Q: The target is a lipocalin-like domain-containing protein from Flavobacteriaceae.

Target sequence: MKNNYYLSAIIALFISLTSCSSSDSNDANTPSDMVSSKTWKIESKMLSPTINYGGVEIDDIMILESEETRNYSFKFNADGTFEQYDATGEVLFESTWSLNSDNTILSFGEPIVYVYPVVGEMGGFSSIDIVSISSSKIVGTIESTFGEDDYELTITFI

Starting minibinder: NSPADAGLSPAERYMKRALEDAQILFRILAKHVRKKGEEKGLSEEKVMEIISMTAEKIASGLYTDEEIVAMVVGWVNAAQ

The structures and outcomes discussed here are computed predictions, plausible but unconfirmed by measurement.

Is predicted binding better after Leu29→Phe in the binder, or not?

A: Not. It's worse, so the starting design remains the template, the best so far on which each design builds. In helix 1, Leu29 grazes target Val56, whereas Phe packs against it. The binder shifts, gaining contacts along target Glu65 to Glu67 but losing its Glu66 hydrogen bond to target Tyr53, apparently a poor trade.

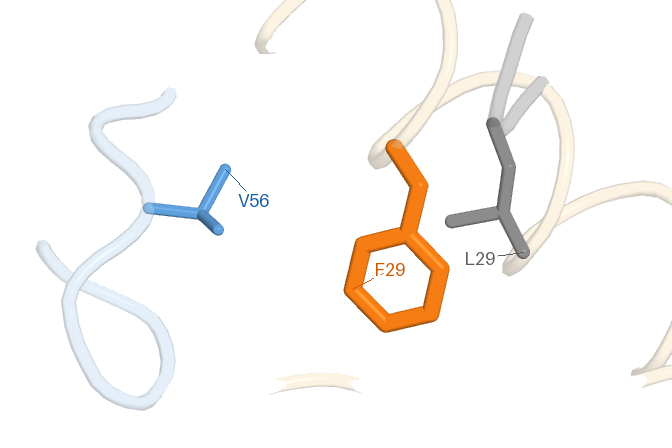
Leu29→Phe beside target Val56, with the old side chain gray and overlaid on the new pose, the new one orange and the target blue. In every panel, a dashed line is a polar contact in that particular model; the text follows the consensus of the predictions, so the two can differ.

Q: Up, down, or flat: modelled binding after Ile28→Asp?

A: Far down, with no reliable placement on the target. Ile28, in helix 1, nestles against target Ile58, Ile63 and Leu64. Burying a carboxylate in that hydrophobic patch probably costs too much.

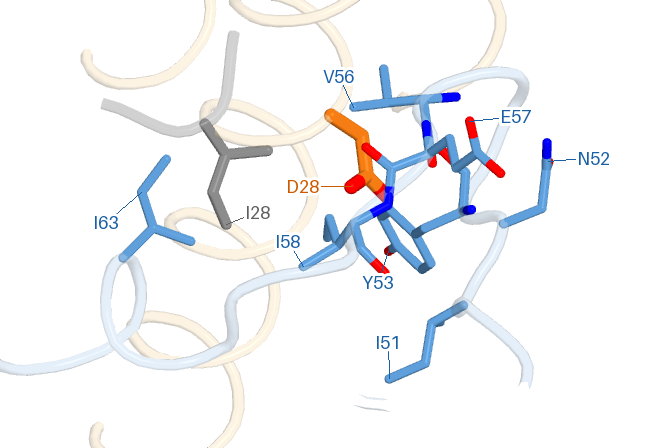
Ile28→Asp overlaid on the template's pose, near target Tyr53, Val56, Ile58 and Ile63.

Q: Is the Pro10→Val + Arg27→Tyr + His32→Met variant expected to bind worse?

A: Yes, far worse, with no convincing pose. In the template's helix 1, Pro10 meets target Phe146, His32 meets target Val56, and Arg27 hydrogen-bonds to the target backbone at Ile63 and Glu65. Tyr may not reproduce those bonds, but no mutation is isolated.

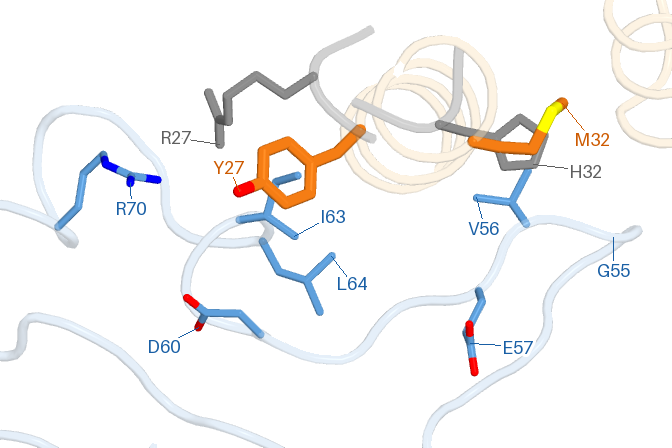
Arg27→Tyr + His32→Met overlaid on the template's pose, near target Val56, Ile63 and Arg70.

Q: How does Leu62→Glu affect the computed favourability of binding?

A: It is essentially unaffected, and the template stays. Neither side chain at this loop position keeps contact with the target, which may explain the indifference.

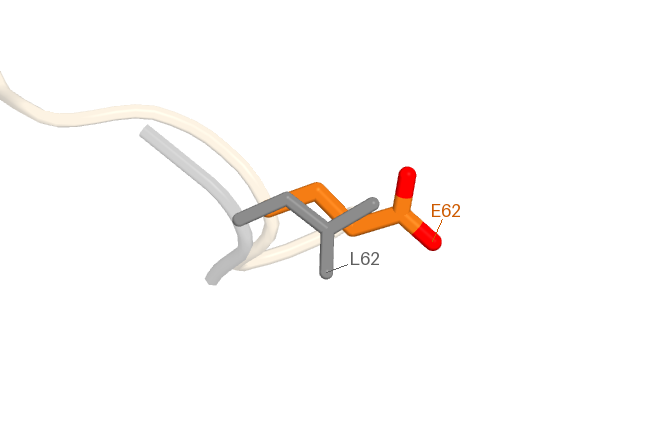
Leu62→Glu, with no target residue near enough to draw.

Q: Can you tell me whether Lys31→Asp + Val69→Ser + Val73→Ala improves predicted affinity?

A: No, it drops sharply, and the pose is uncertain. Lys31 in helix 1 forms a salt bridge with target Asp59, which Asp could repel. In helix 3, Val69 rests on target Tyr53 and Gly54, and Val73 skims target Gly54 to Val56. Smaller side chains may sacrifice that packing, though the effects can't be separated.

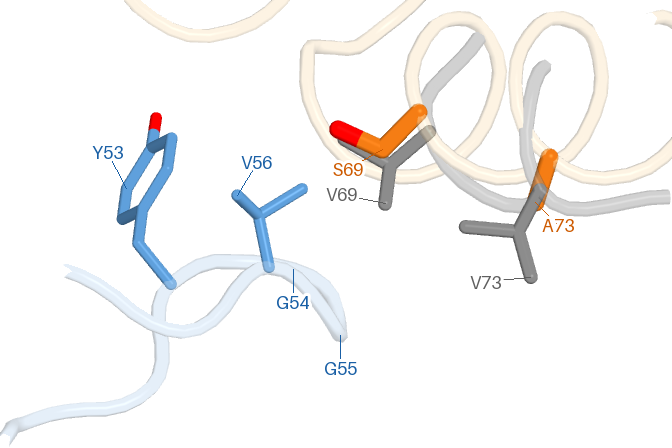
Val69→Ser + Val73→Ala beside target Tyr53 to Val56.

Q: Is modelled binding better after Leu19→Phe + Ile28→Tyr + His32→Val, or not?

A: Not. It's much worse, with no dependable complex. These helix 1 positions normally cover target Tyr53, the Ile58/Ile63/Leu64 patch and Val56, respectively. The rings may crowd that surface, but any of the mutations could be responsible.

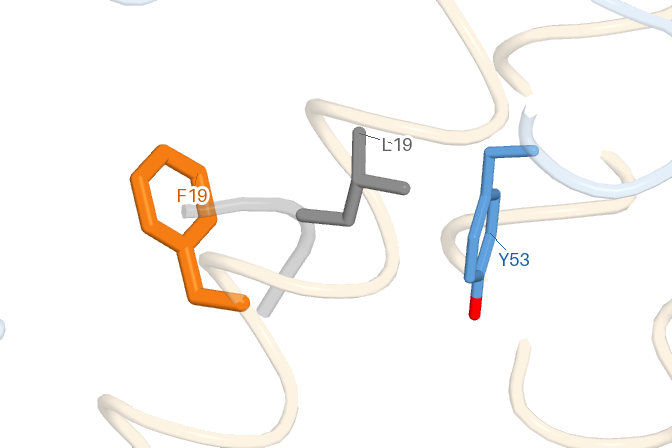
Leu19→Phe overlaid on the template's pose, beside target Tyr53.

Q: Up, down, or flat: predicted binding after Met15→Trp + Arg17→Val + Val73→Tyr?

A: Steeply down, without a credible pose. In the template, Met15 of helix 1 lies against target Ile51, Tyr53 and Ile58, Arg17 has no lasting contact, and Val73 brushes target Gly54 to Val56. Excess bulk from Trp or Tyr is one possible cause.

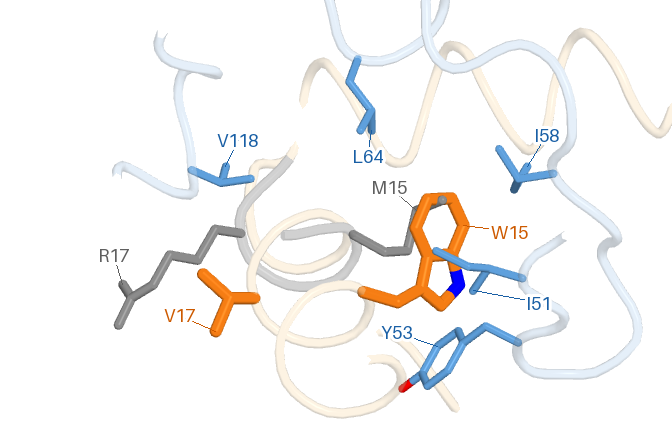
Met15→Trp + Arg17→Val near target Ile51, Tyr53, Ile58, Leu64 and Val118.

Q: Is the Glu20→Asp variant predicted to bind worse?

A: No, better, and it becomes the template. This helix 1 side chain shortens while keeping its charge. Neither version steadily touches the target, so the contacts don't explain the gain.

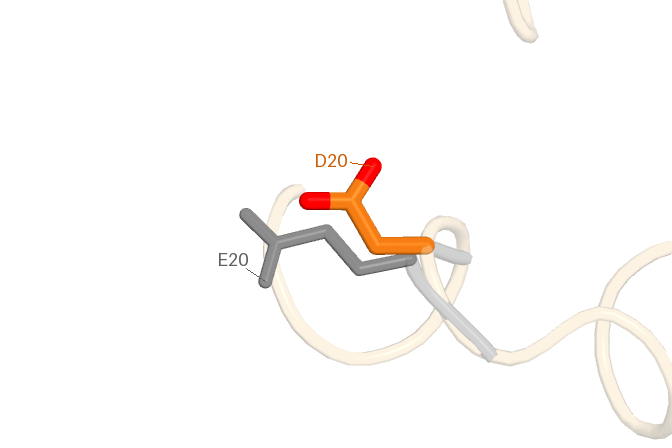
Glu20→Asp, with no target residue within drawing range.

Q: How is the modelled favourability of binding affected by Arg13→Lys + Leu19→Val + Gln23→Phe?

A: It goes down. Along helix 1, Lys13 loses arginine's salt bridge to target Glu121, Val19 still meets target Tyr53, and position 23 still only grazes target Glu67. Binder Ala11 also leaves target Phe146. Either loss might contribute.

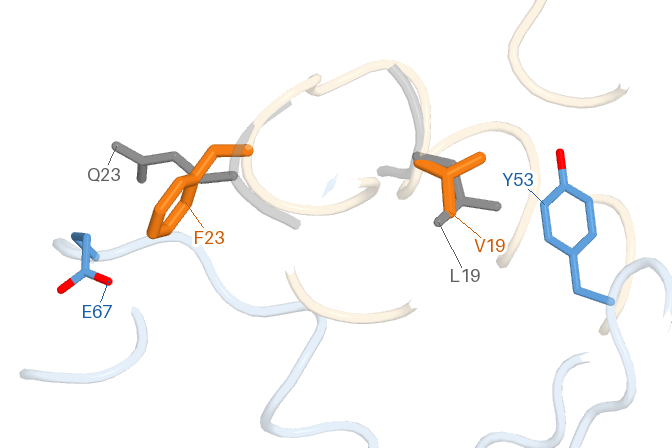
Leu19→Val + Gln23→Phe with target Tyr53 and Glu67.

Q: Does Ile24→Phe improve the expected affinity?

A: No, it drops a long way. The ring, on helix 1, keeps isoleucine's contact with target Leu64 and reaches target Val118. Despite added packing elsewhere, binder Arg17 loses target Val118 and binder Ile28 loses target Leu64, suggesting that Phe displaces its neighbours.

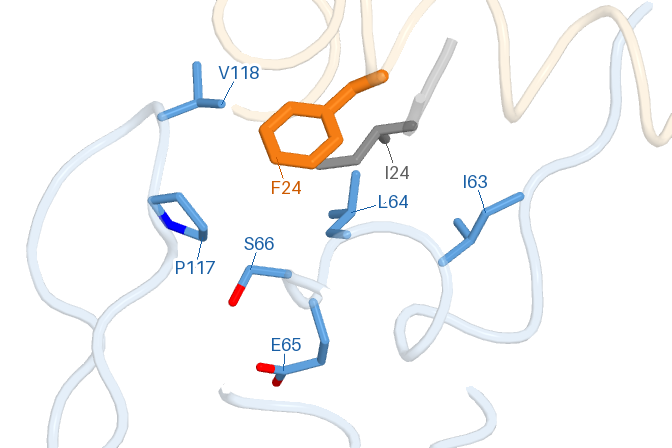
Ile24→Phe among target Ile63 to Ser66, Pro117 and Val118.

Q: Is computed binding better after Ala11→Met + Tyr14→Asp + Ile24→Leu, or not?

A: Not. It's far worse, and no trustworthy pose emerges. In the template's helix 1, Ala11 touches target Phe146, Tyr14 touches target Leu64, Tyr116 and Val119, and Ile24 also meets target Leu64. Size, charge and branching change together, leaving the cause unclear.

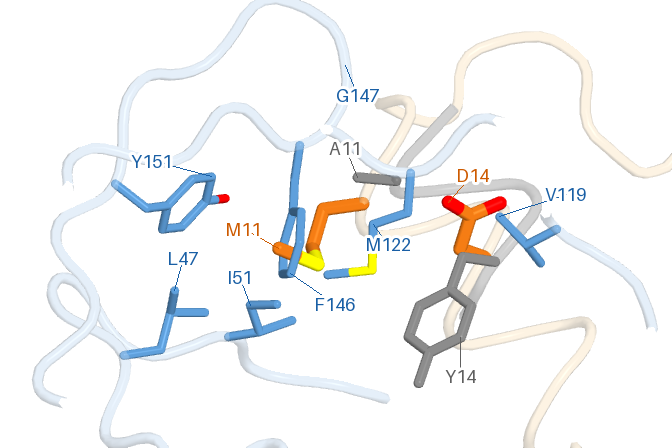
Ala11→Met + Tyr14→Asp overlaid on the template's pose, near target Val119, Phe146 and Tyr151.

Q: Up, down, or flat: predicted binding after Tyr14→Glu?

A: Up, making this the template. Glu14 gives up tyrosine's packing and holds no steady contact. The binder shifts: its Pro3 meets target Leu92, its Lys16 forms a salt bridge with target Glu68, and its Asp20 meets target Ser66. Binder Ala11, Arg17 and Leu19 release target Phe146, Val118 and Tyr53, respectively. The benefit probably comes from this reseating.

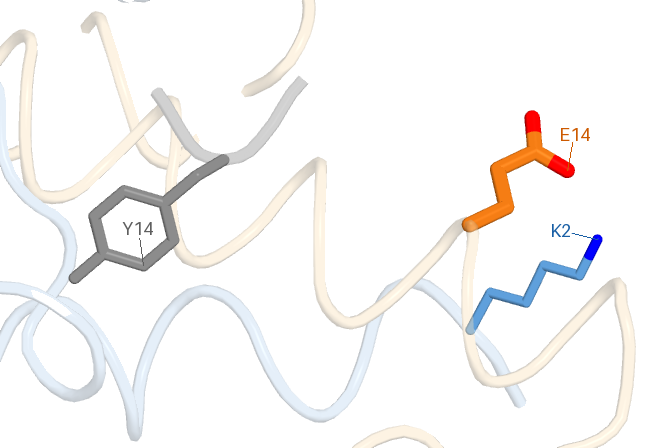
Tyr14→Glu with target Lys2, the old binder overlaid on the new pose.

Q: Is the Pro3→Arg variant expected to bind worse?

A: No, about equally, so Pro3 stays. Arg keeps this loop's contact with target Leu92 and adds a salt bridge to target Glu90, perhaps worth little when water competes for both charges.

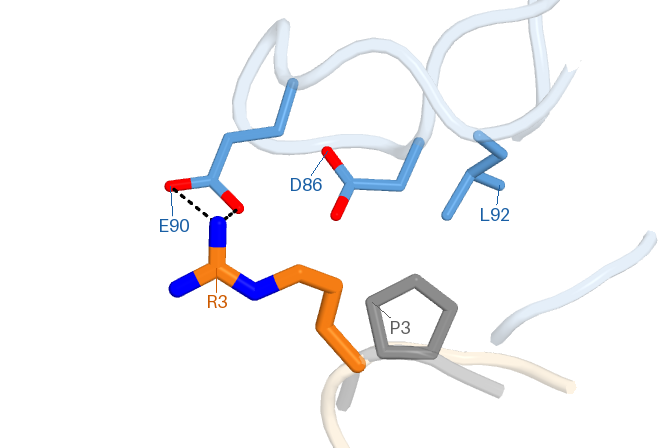
Pro3→Arg near target Asp86, Glu90 and Leu92.

Q: What happens to the computed favourability of binding with Ser2→Pro + Ile24→Glu + Lys31→Arg?

A: It plunges, leaving no reliable pose. Pro removes the loop hydroxyl of Ser2, a residue that hydrogen-bonds to target Glu68. Arg keeps the charge facing target Asp59. Glu puts a charge where Ile24 fits against target Leu64, Glu65 and Pro117, a plausible but unproven culprit.

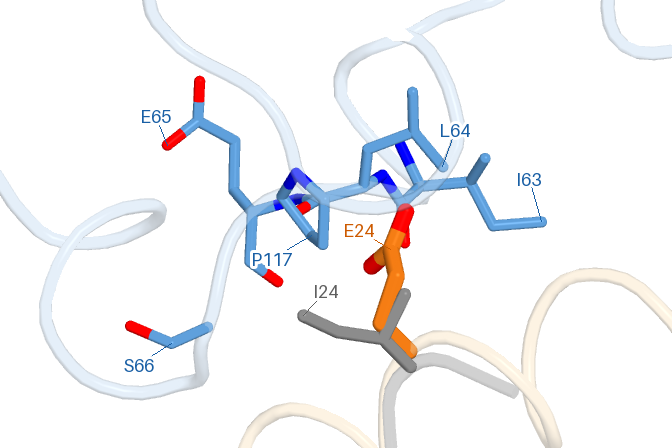
Ile24→Glu overlaid on the template's pose, near target Leu64, Glu65 and Pro117.

Q: Can you tell me whether Ser2→Tyr + Asp20→Leu + Arg34→Met improves modelled affinity?

A: No, it falls greatly. Tyr2 loses the hydrogen bond to target Glu68, and Leu20 trades target Ser66 for a glancing touch on target Pro117. Position 34, in helix 1, stays unengaged. Other contacts with target Leu92, Glu65 and Glu67 disappear too, and no single mutation can take the blame.

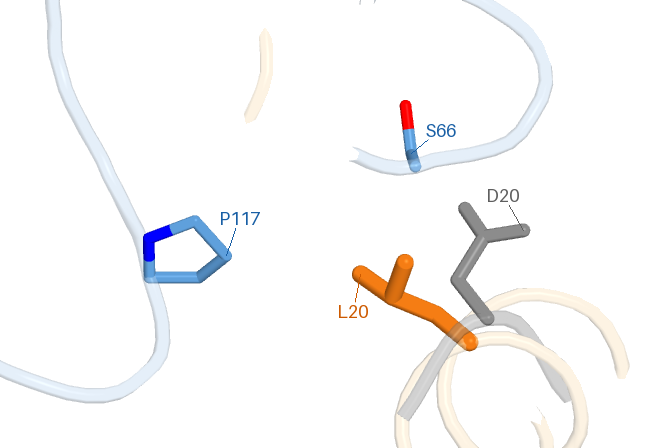
Asp20→Leu with target Ser66 and Pro117.

Q: Is predicted binding better after Ala4→Tyr + Gln23→Glu + Val73→Gln, or not?

A: Not. It's much worse. Glu23 gains a salt bridge to target Arg70, loop position 4 loses its faint touch on target Glu68, and Gln73 still skims target Gly54 to Val56. The binder shifts, losing contacts with target Leu92 and Glu67, and that rearrangement may outweigh the new bridge.

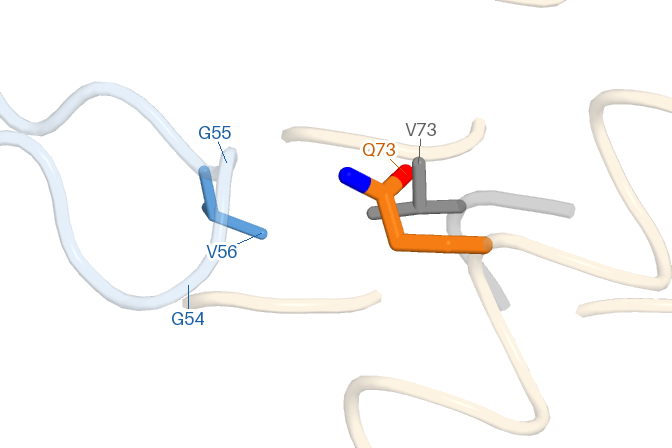
Val73→Gln beside target Gly54, Gly55 and Val56.

Q: Up, down, or flat: computed binding after Ala4→Met?

A: Flat, so the template stands. Ala4 only brushes target Glu68 and Met finds no lasting partner, so little seems at stake.

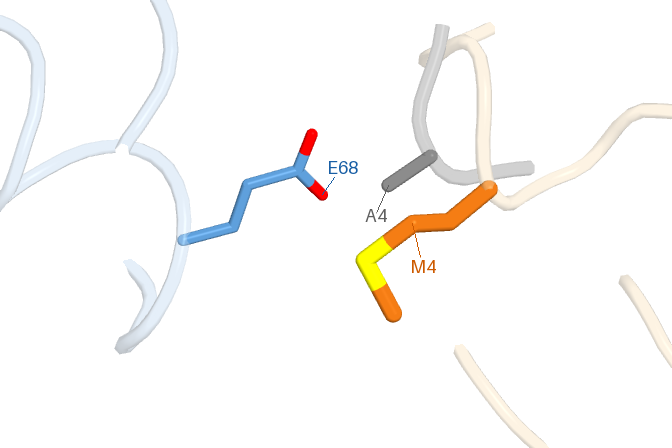
Ala4→Met near target Glu68.

Q: Is the Asp21→Arg + Arg27→Lys + Gly74→Glu variant predicted to bind worse?

A: No, better, and all three enter the template. In helix 1, Asp21 grazes target Pro117, whereas Arg lies against target Val118, plausibly using its long hydrocarbon stem. Lys27 keeps the hydrogen bonds to the target's Ile63 and Glu65 backbone but loses the salt bridge to target Glu67. Binder Lys35 also loses its bridge to target Glu57. Position 74, in helix 3, has no steady contact either way. The new packing may help, but credit can't be assigned.

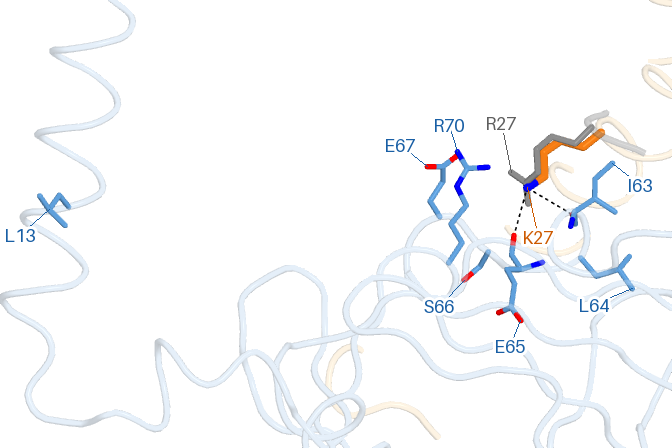
Arg27→Lys near target Ile63, Glu65, Glu67 and Arg70.

Q: How does His32→Tyr affect the modelled favourability of binding?

A: It goes down, so His32 stays. Both rings rest against target Val56, and the contacts don't explain the difference.

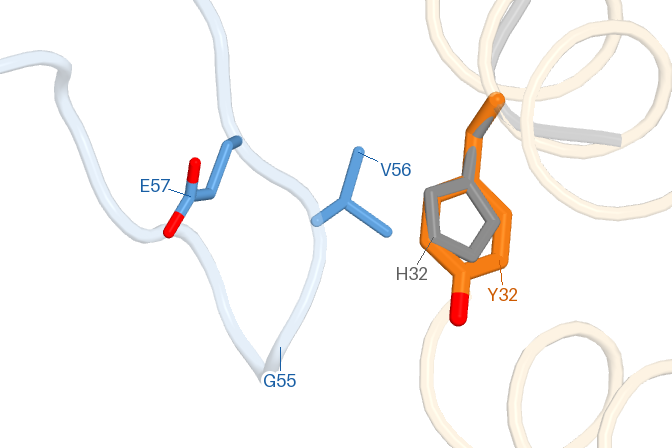
His32→Tyr beside target Gly55, Val56 and Glu57.

Q: Which design is best overall?

A: The one carrying Tyr14→Glu + Glu20→Asp + Asp21→Arg + Arg27→Lys + Gly74→Glu. It is predicted to bind far better than the start, with a confidently modelled interface.

Its sequence: NSPADAGLSPAEREMKRALDRAQILFKILAKHVRKKGEEKGLSEEKVMEIISMTAEKIASGLYTDEEIVAMVVEWVNAAQ

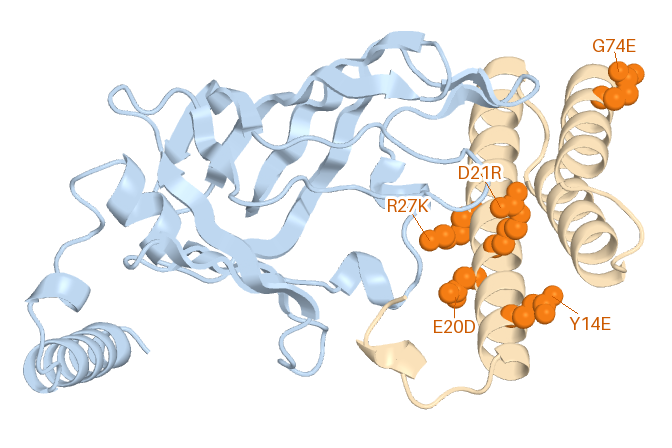
The final complex, with the target pale blue, the binder pale orange and the mutated side chains as orange spheres.

Q: What does this target want from a binder?

A: The predictions favour a helix laid along the target's hydrophobic Ile58, Ile63, Leu64, Pro117 and Val118. Binder Ile24 and Ile28 supply compact, branched packing, supported by Leu25 and the long Arg21. Binder His32 covers target Val56, and binder Val69 covers target Tyr53 and Gly54.

Around that core, they favour a hydrogen-bond donor at binder position 27 for the target backbone, and lysines at 16 and 31 facing target Glu68 and Asp59. They also prefer Glu to Tyr at binder position 14 and Asp to Glu at 20, in a pose where binder Pro3 reaches target Leu92.

They argue against Asp at binder position 28, Phe at 24 or 29, Tyr at 32 and, less certainly, charge at 24. An extra peripheral salt bridge or a larger side chain does not by itself promise better predicted binding.